The target was a helix-turn-helix DNA binding domain protein from an unclassified Squashvirus.

Target sequence: MSMRSEIRAALTNSEPMTTDEIVIEVHRIGTPWKATSIRQEVGRMRSAGIITNLDRHPKYGNVEHQPCRYELAS

Starting antibody Fv (heavy chain H: and light chain L:, each numbered sequentially): VH: QVQLQESGAELMKPGASVKLSCKTSGYNFKYYPLEWLKQRPGHGLEWVGEIEPAFGSTKYNEKFKGRATFTADTSSNMAYMQLSSLTTEDSAIYYCARGNSFRSYYLDYWGQGTSVTVSS VL: DIVMTQSPSSLSVSAGEKVTLSCKSSQSLLSNRKGTNHVAWYQQKPGQAPKLLIYGASTRASGVPDRFTGSGSGTDFTLTISSVQAEDLAVYYCQNYRTPPYTFGAGTKLELK

Here is the predicted structure of the unmutated complex.
């Protein structure tokens, strides 16, 4: 399976997850891609609108000192 | 076979710090959340917090923030909880437990518990 | 914080009787995305660590006897023991696992006559 497909699988039917949690889940259920590669792909998927950053304030960015959480956009 | 083996009973004085350990085996330690729980005799269970062992990320129950510190050593499959500024209210049994996944945090395997007694 | 309220606090029954334990949450435990309830039930026998019985409101953990049935959705959850056995003497806890802090109910103590 592709890295993107494994990230989608990790986020499917889950509560929103941080990038670290996505990395761990992909490693647990899928292929052990390099963590940096998974982080980059999460970034690409966010930019493509495939996933949504839930903790970003529309005007000021992140609202708290906690890691951003992501979920599938559709 | 999944096992969580906790350290032995601790007798402590008020104001001291204690460090409890949880040795895991039978699964890949870094792929699962590791949770800490407190139970006073005759009282319910209280979530202390969790550590994600692969990257060291922690979440703490606000009631213990600033006094509890979680660490993990993936080379030895060990998790640790340090609890500082002990009072008699900290006398309890402390459990480590494994969360099922980062998708579902129900606690599928538990340690046997460590008794901590704080008295003068 | 999500408050988990269990009732009754204790009950005493004879072996073979059906019992029903209640757990109510202050907020919905139903997942935003898939319609699963993030609630678990644990059994703690005297002198032992808790043991997972039920997760997802209704799914039995491996090795848990069929007499244990979980049900409910949203904020109201029930654990039913269809025919209580002597070995079921324990305290039963429900737990929120939807959002931290992962709070527990105060427990229901089951006593056998």
């Amino acid at each position: 399976m592709s890295m993107r497909s494994e990230i989608r699988a990790a986020l499917t039917n889950s509560e929103p997850m941080t990038t670290d949690e996505i990395v761990i889940e992909v490693h647990r259920i899928g292929t052990p891609w390099k963590a940096t590669s998974i982080r980059q792909e999460v970034g690409r998927m966010r930019s493509a609108g495939i996933i949504t950053n839930l903790d970003r304030h529309p005007k000021y960015g992140n609202v708290e000192h906690q890691p951003c959480r992501y979920e599938l956009a559709s | 076979q999944v096992q969580l083996q906790e350290s032995g009973a601790e007798l402590m004085k008020p104001g001291a710090s204690v460090k409890l350990s949880c040795k895991t085996s039978g699964y890949n330690f870094k792929y699962y959340p590791l949770e800490w729980l407190k139970q006073r005799p005759g009282h319910g269970l209280e979530w202390v917090g969790e550590i994600e062992p692969a990257f060291g990320s922690t979440k703490y129950n606000e009631k213990f923030k600033g006094r509890a510190t979680f660490t993990a050593d993936t080379s030895s499959n060990m998790a640790y909880m340090q609890l500082s500024s002990l009072t008699t209210e900290d006398s309890a049994i402390y459990y480590c437990a494994r969360g099922n996944s980062f998708r579902s945090y129900y606690l599928d395997y538990w340690g046997q518990g460590t008794s901590v007694t704080v008295s003068s | 914080d999500i408050v988990m309220t269990q009732s009754p606090s204790s009950l005493s029954v004879s072996a073979g009787e059906k019992v029903t334990l209640s757990c109510k949450s202050s907020q919905s435990l139903l997942s935003n995305r898939k319609g699963t309830n993030h609630v678990a039930w644990y059994q703690q026998k005297p002198g032992q660590a808790p043991k997972l019985l039920i997760y997802g409101a209704s799914t039995r953990a491996s090795g848990v006897p069929d007499r244990f049935t979980g049900s409910g959705s949203g904020t109201d959850f029930t654990l039913t023991i269809s025919s209580v056995q002597a070995e079921d003497l324990a305290v039963y806890y429900c737990q929120n696992y939807r959002t931290p802090p992962y709070t527990f109910g105060a427990g229901t103590k089951l006593e056998l006559k």

All structures and outcomes here came from computed predictions, with no affinity measured.

## Variant 1: H:Y31N/H:F55G

With H:Y31N/H:F55G, the complex was predicted to form less readily than with the starting design, the first incumbent. H:Y31 in CDR-H1 had rested against target H27 and R28, and H:F55 in CDR-H2 against D20, V23 and I24. The variant could not be placed reliably. Losing two rings probably left this helix poorly covered, though their effects could not be separated.

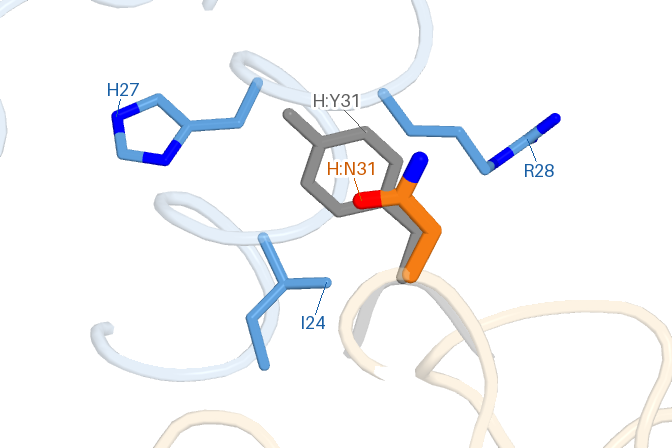
H:Y31N overlaid on the earlier pose near target I24, H27 and R28, with the old side chain gray, the new one orange and target residues blue. Dashes in these pictures mark polar contacts in a single prediction; the discussion ignores those that don't recur across predictions.

## Variant 2: H:Y31T

The H:Y31T variant was predicted to bind less tightly than the incumbent. Its position on the target was uncertain. Threonine keeps a hydroxyl but, like asparagine, probably lacks the reach and flat face that tyrosine offered target H27 and R28.

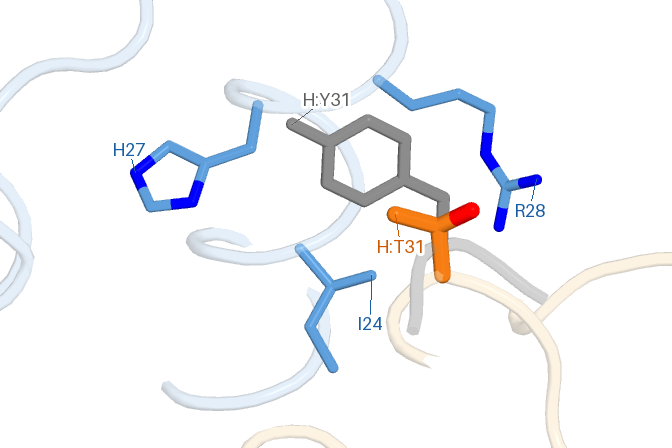
H:Y31T beside target I24, H27 and R28.

## Variant 3: H:F55T/L:R33K

Following H:F55T/L:R33K, the modelled complex was less stable, and no dependable pose emerged. L:R33 in CDR-L1 had formed a salt bridge with target E71 and a hydrogen bond to the L72 backbone. Lysine keeps the charge but offers fewer bonding directions, while threonine removes the ring over target V23 and I24. Either could have been responsible.

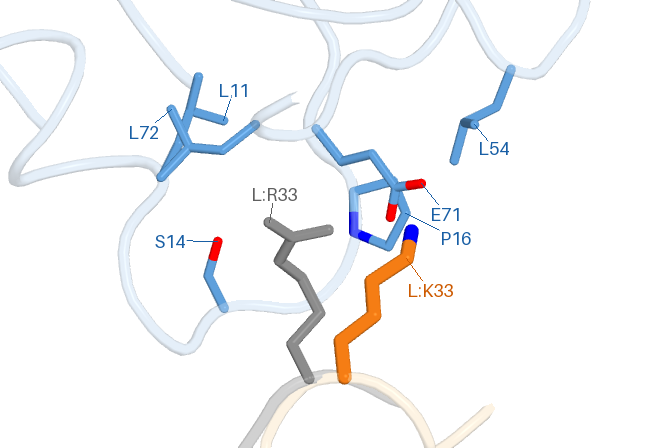
L:R33K overlaid on the earlier pose near target P16, E71 and L72.

## Variant 4: H:R103N

Carrying H:R103N, the binder was expected to engage the target less readily. H:R103 in CDR-H3 had hydrogen-bonded to the backbone of target A9, A10 and T12 while lying against S14, M17 and E25. The new contacts were unresolved, but asparagine was probably too short to span that site.

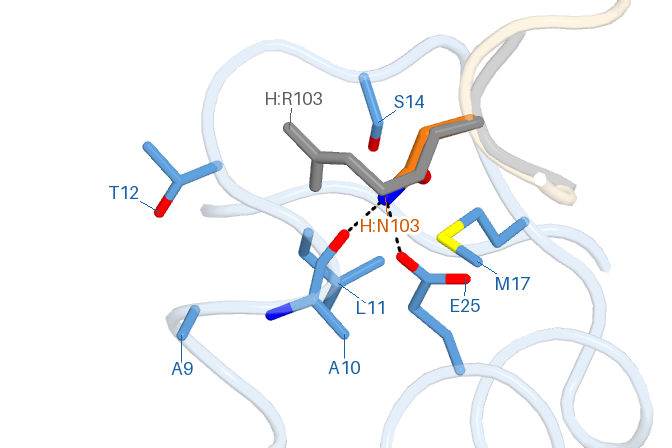
H:R103N near target A9, A10, T12, S14, M17 and E25.

## Variant 5: H:F102V/L:R33Y

With H:F102V/L:R33Y, the complex was predicted to form more readily, and this variant became the incumbent. In CDR-H3, H:V102 kept the phenylalanine's packing on target E21 and I24 and added E25. L:Y33 gave up the arginine's salt bridge and backbone bond, but hydrogen-bonded to target E71 and spread across the N13 to P16 loop. H:R103 also gained a salt bridge with target E25, and H:E52 now neighbored the like charge of E21 instead of D20. Broader loop coverage may have helped, but neither replacement was tested alone.

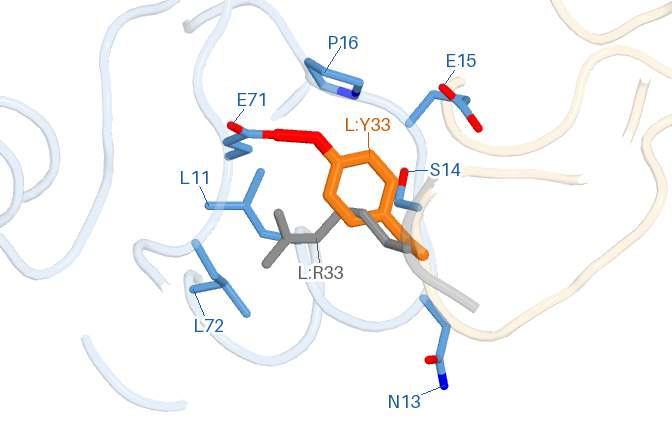
L:R33Y with target N13, S14, E15, P16 and E71.

## Variant 6: H:F55L

The H:F55L variant was predicted to bind far less tightly than the incumbent, and had no trustworthy pose. Leucine is still hydrophobic, so the patch at target D20, V23 and I24 seemed to need the size or flatness of phenylalanine as well.

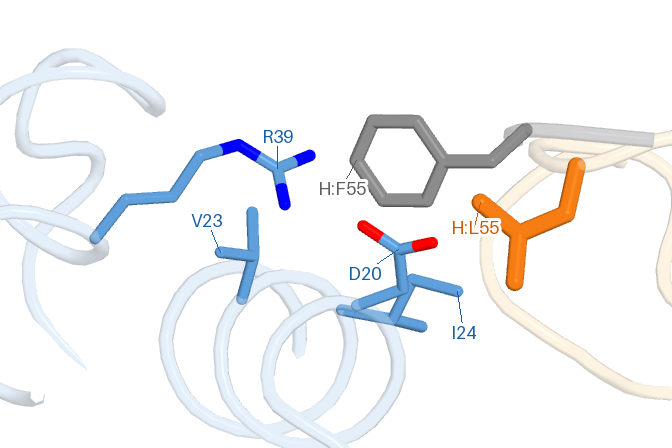
H:F55L near target D20, V23, I24 and R39.

## Variant 7: H:F55I/H:V102N

Following H:F55I/H:V102N, the computed complex was much less stable. Both original side chains had touched target I24, and neither new one could be located with confidence. Isoleucine removed a ring and asparagine introduced a polar amide, so the pair may have weakened nonpolar packing from two sides.

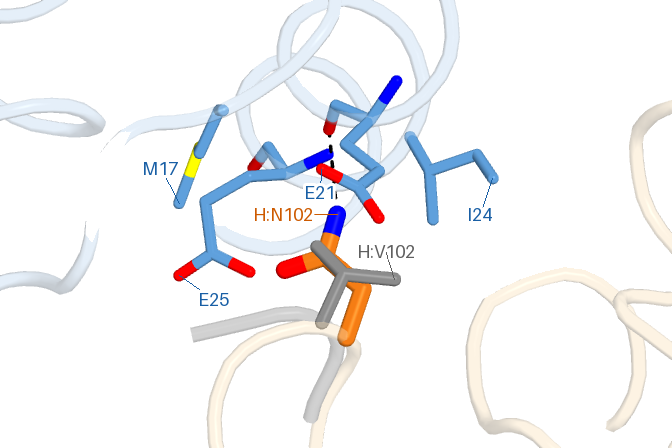
H:V102N near target M17, E21, I24 and E25.

## Variant 8: L:H38Y/L:R98S

Bearing L:H38Y/L:R98S, the binder was expected to engage the target far less readily. In the incumbent, L:H38 in CDR-L1 and L:R98 in CDR-L3 had only grazed target E15. Such marginal contacts did not explain so large a drop, and the variant's pose was too uncertain to help.

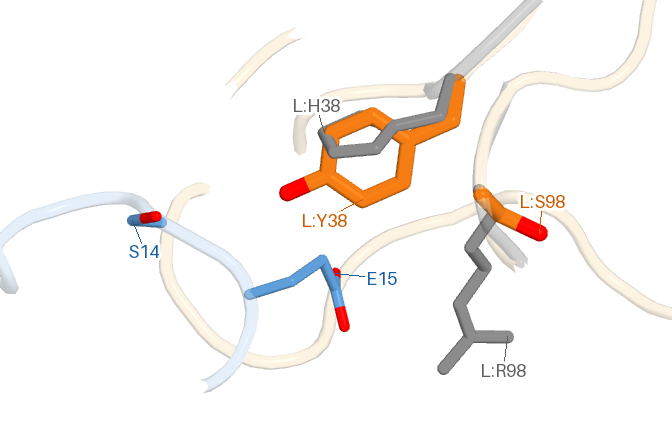
L:H38Y/L:R98S overlaid on the earlier pose near target S14 and E15.

## Variant 9: H:V102W

With H:V102W, the complex was predicted to form much less readily, and the binder found no convincing placement. Valine had fitted against target E21, I24 and E25. Phenylalanine had been accommodated here in the starting design, but tryptophan's double ring may have been too bulky.

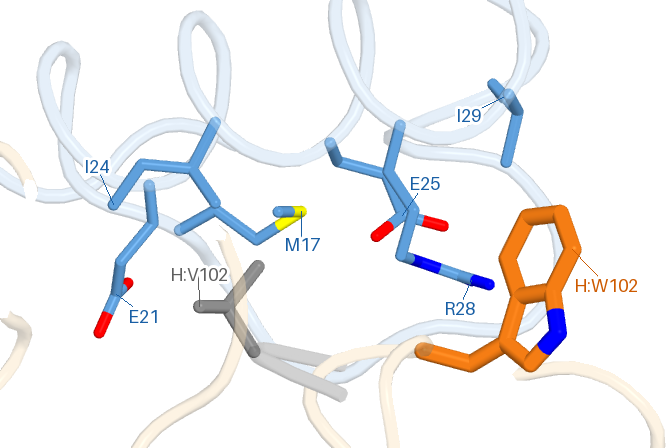
H:V102W overlaid on the earlier pose near target E21, I24, E25 and R28.

## Variant 10: H:F55Y

The H:F55Y variant was predicted to bind far less tightly than the incumbent. Tyrosine preserves the ring that lay on target D20, V23 and I24, so aromaticity alone was not enough. The added hydroxyl may have been crowded or buried without a partner, though no reliable pose confirmed this.

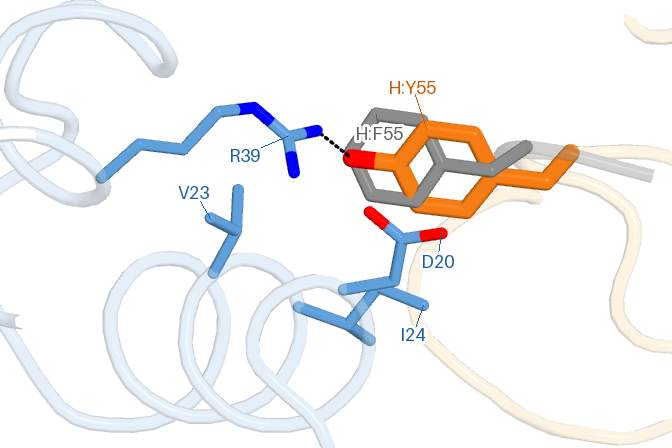
H:F55Y near target D20, V23, I24 and R39.

## Variant 11: H:V102N

Following H:V102N alone, the modelled complex was much less stable and its arrangement uncertain. Asparagine is close to valine in size, which suggested that its polarity suited target I24 poorly. This replacement was enough to cause a large drop, so variant 7 said little about H:F55I.

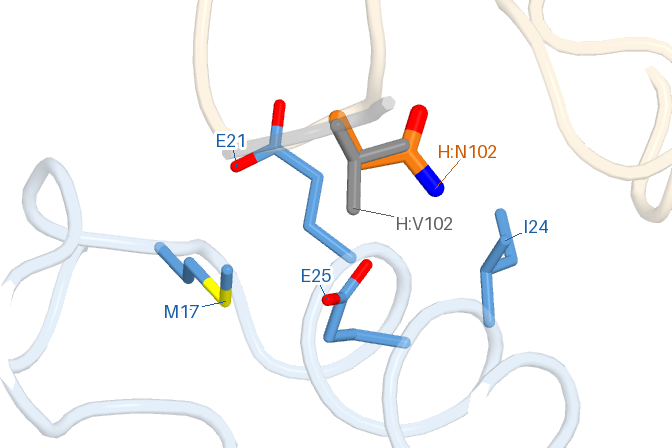
H:V102N beside target M17, E21, I24 and E25.

## Variant 12: H:F55V

Given H:F55V, the binder was expected to engage the target far less readily. Its pose was again unresolved. Valine probably covered too little of target D20, V23 and I24, in keeping with the result for leucine.

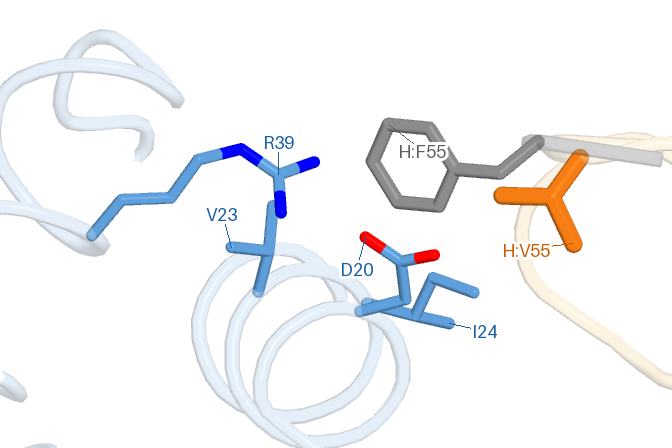
H:F55V near target D20, V23, I24 and R39.

## Variant 13: H:A54L

With H:A54L in CDR-H2, the complex was predicted to form more readily, making this the new incumbent. Leucine packed on target I24, as alanine had, and plausibly buried more of its nonpolar surface. The gain came despite losses elsewhere: the hydrogen bond from H:S57 to target D20, and the packing of H:V102 on E25 and H:R103 on A10.

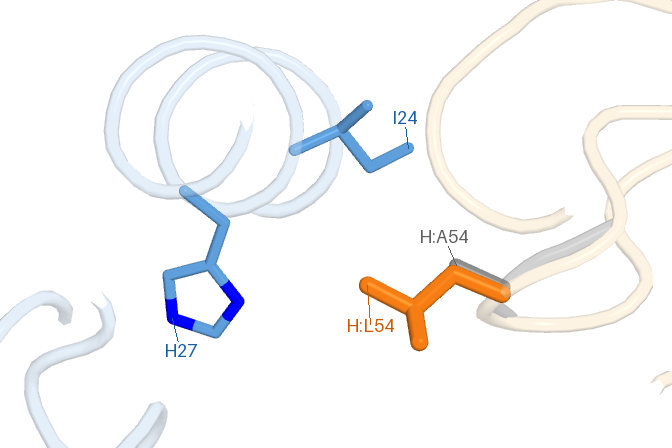
H:A54L beside target I24 and H27.

## Variant 14: H:R103T/L:Y33R

The H:R103T/L:Y33R variant was predicted to bind less tightly than the incumbent, in a shifted pose. H:T103 touched only target M17, losing the arginine's backbone bonds to A10 and T12 and its salt bridge with E25. L:R33 restored a salt bridge with target E71 but left the S14 to P16 loop, although L:K34 picked up S14. Both replacements thinned the contacts around this loop, so either could have mattered.

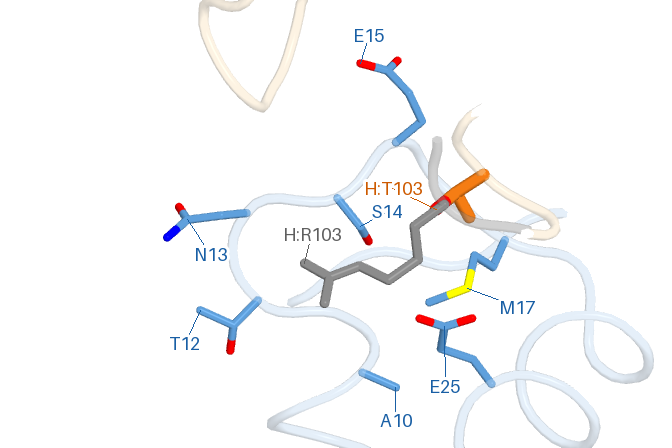
H:R103T near target A10, T12, S14, M17 and E25.

## Variant 15: H:R103N

Following H:R103N, now on the newer incumbent, the computed complex was less stable. Asparagine bonded to the target E15 backbone but reached none of the arginine's partners: A10, T12, S14, M17 and E25. H:Y105 also lost its hydrogen bond to target E21. As in variant 4, a short neutral amide seemed a poor substitute for a long, positive hydrogen-bond donor.

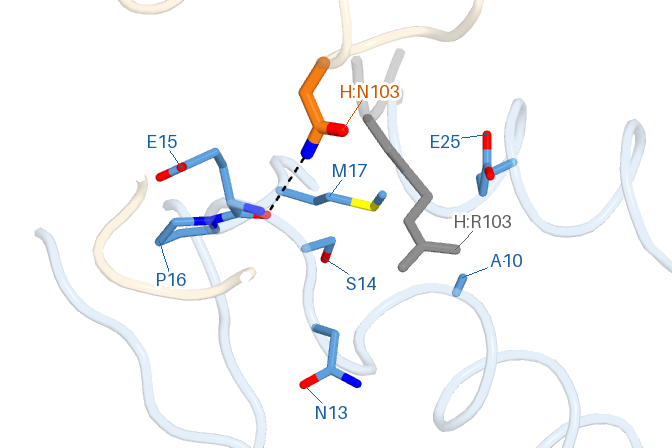
H:R103N near target A10, S14, E15, M17 and E25.

## Variant 16: L:H38D/L:R98W

Carrying L:H38D/L:R98W, the binder was expected to engage the target more readily, and it became the incumbent. L:H38 had lain against target E15, while L:R98 had no consistent partner. L:D38 now formed a salt bridge with target K59, and L:W98 packed on that lysine and hydrogen-bonded to it through the backbone. An acid and an aromatic face suit lysine's charged tip and nonpolar stem, though their contributions were not separated.

H:S101 also gained contact with target R28. Together these gains apparently outweighed placing L:D38 near the acidic target E15 and losing the links from H:R103 to A10, H:Y105 to E21 and L:K34 to N13.

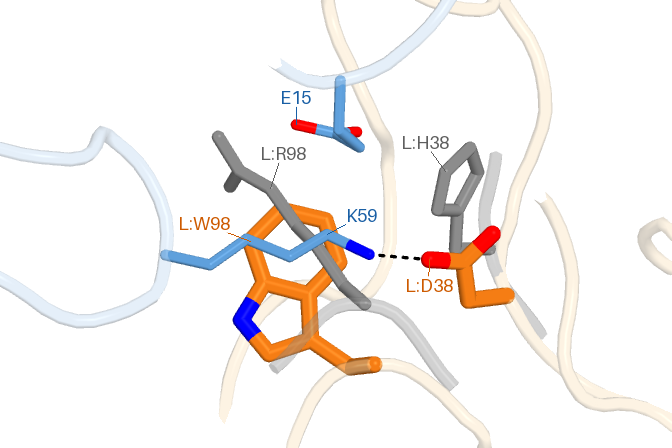
L:R98W/L:H38D with target E15 and K59.

## Variant 17: H:Y105M/L:D38S

With H:Y105M/L:D38S, the complex was predicted to form less readily. H:Y105 in CDR-H3 had only brushed target E21, and neither new residue held a lasting contact. Serine removed the like-charge pairing with target E15 but also the K59 salt bridge. New contacts from H:R103 to target E25 and L:W98 to E15 did not compensate. The lost bridge was the likelier cause, but methionine could have contributed.

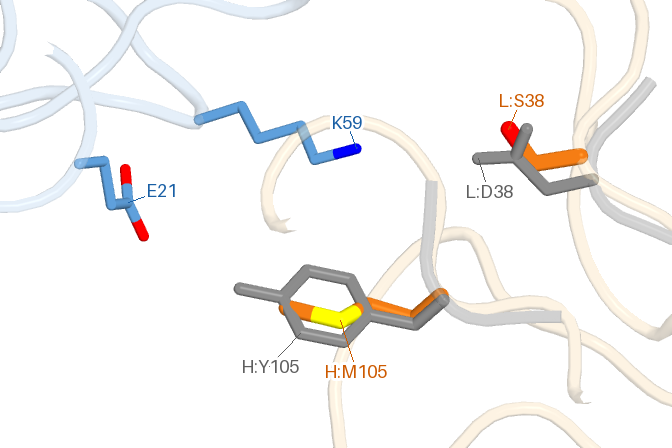
L:D38S/H:Y105M near target E21 and K59.

## Final design

The best design was variant 16, which carried H:A54L/H:F102V/L:R33Y/L:H38D/L:R98W. Its predicted binding was far better than the starting design's, and its modelled interface was moderately confident.

Final sequence: VH: QVQLQESGAELMKPGASVKLSCKTSGYNFKYYPLEWLKQRPGHGLEWVGEIEPLFGSTKYNEKFKGRATFTADTSSNMAYMQLSSLTTEDSAIYYCARGNSVRSYYLDYWGQGTSVTVSS VL: DIVMTQSPSSLSVSAGEKVTLSCKSSQSLLSNYKGTNDVAWYQQKPGQAPKLLIYGASTRASGVPDRFTGSGSGTDFTLTISSVQAEDLAVYYCQNYWTPPYTFGAGTKLELK

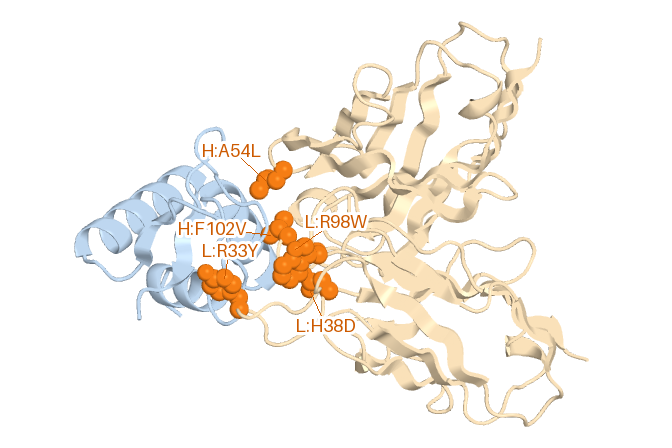
The whole final complex, with the target pale blue, the binder pale orange and the side chains that differ from the start as orange spheres.

## What the target wanted

The predictions favored nonpolar packing around target I24: leucine at H:54, phenylalanine at H:55 and a compact hydrophobic residue such as valine at H:102. Tyrosine at H:31 covered target H27 and R28. At the target's T12 to M17 loop, they favored arginine at H:103 for its reach and backbone bonds, and tyrosine at L:33, which also bonded to E71. Target K59 was best served by aspartate at L:38 together with tryptophan at L:98. The preferences for H:V102, L:Y33, L:D38 and L:W98 over the starting residues rested on paired replacements.

The predictions argued against smaller side chains or tyrosine at H:55, asparagine or tryptophan at H:102, and short polar residues at H:31 or H:103. Like charges near the interface were tolerated, since the best design still had H:E52 near target E21, L:K34 near K59 and L:D38 near E15.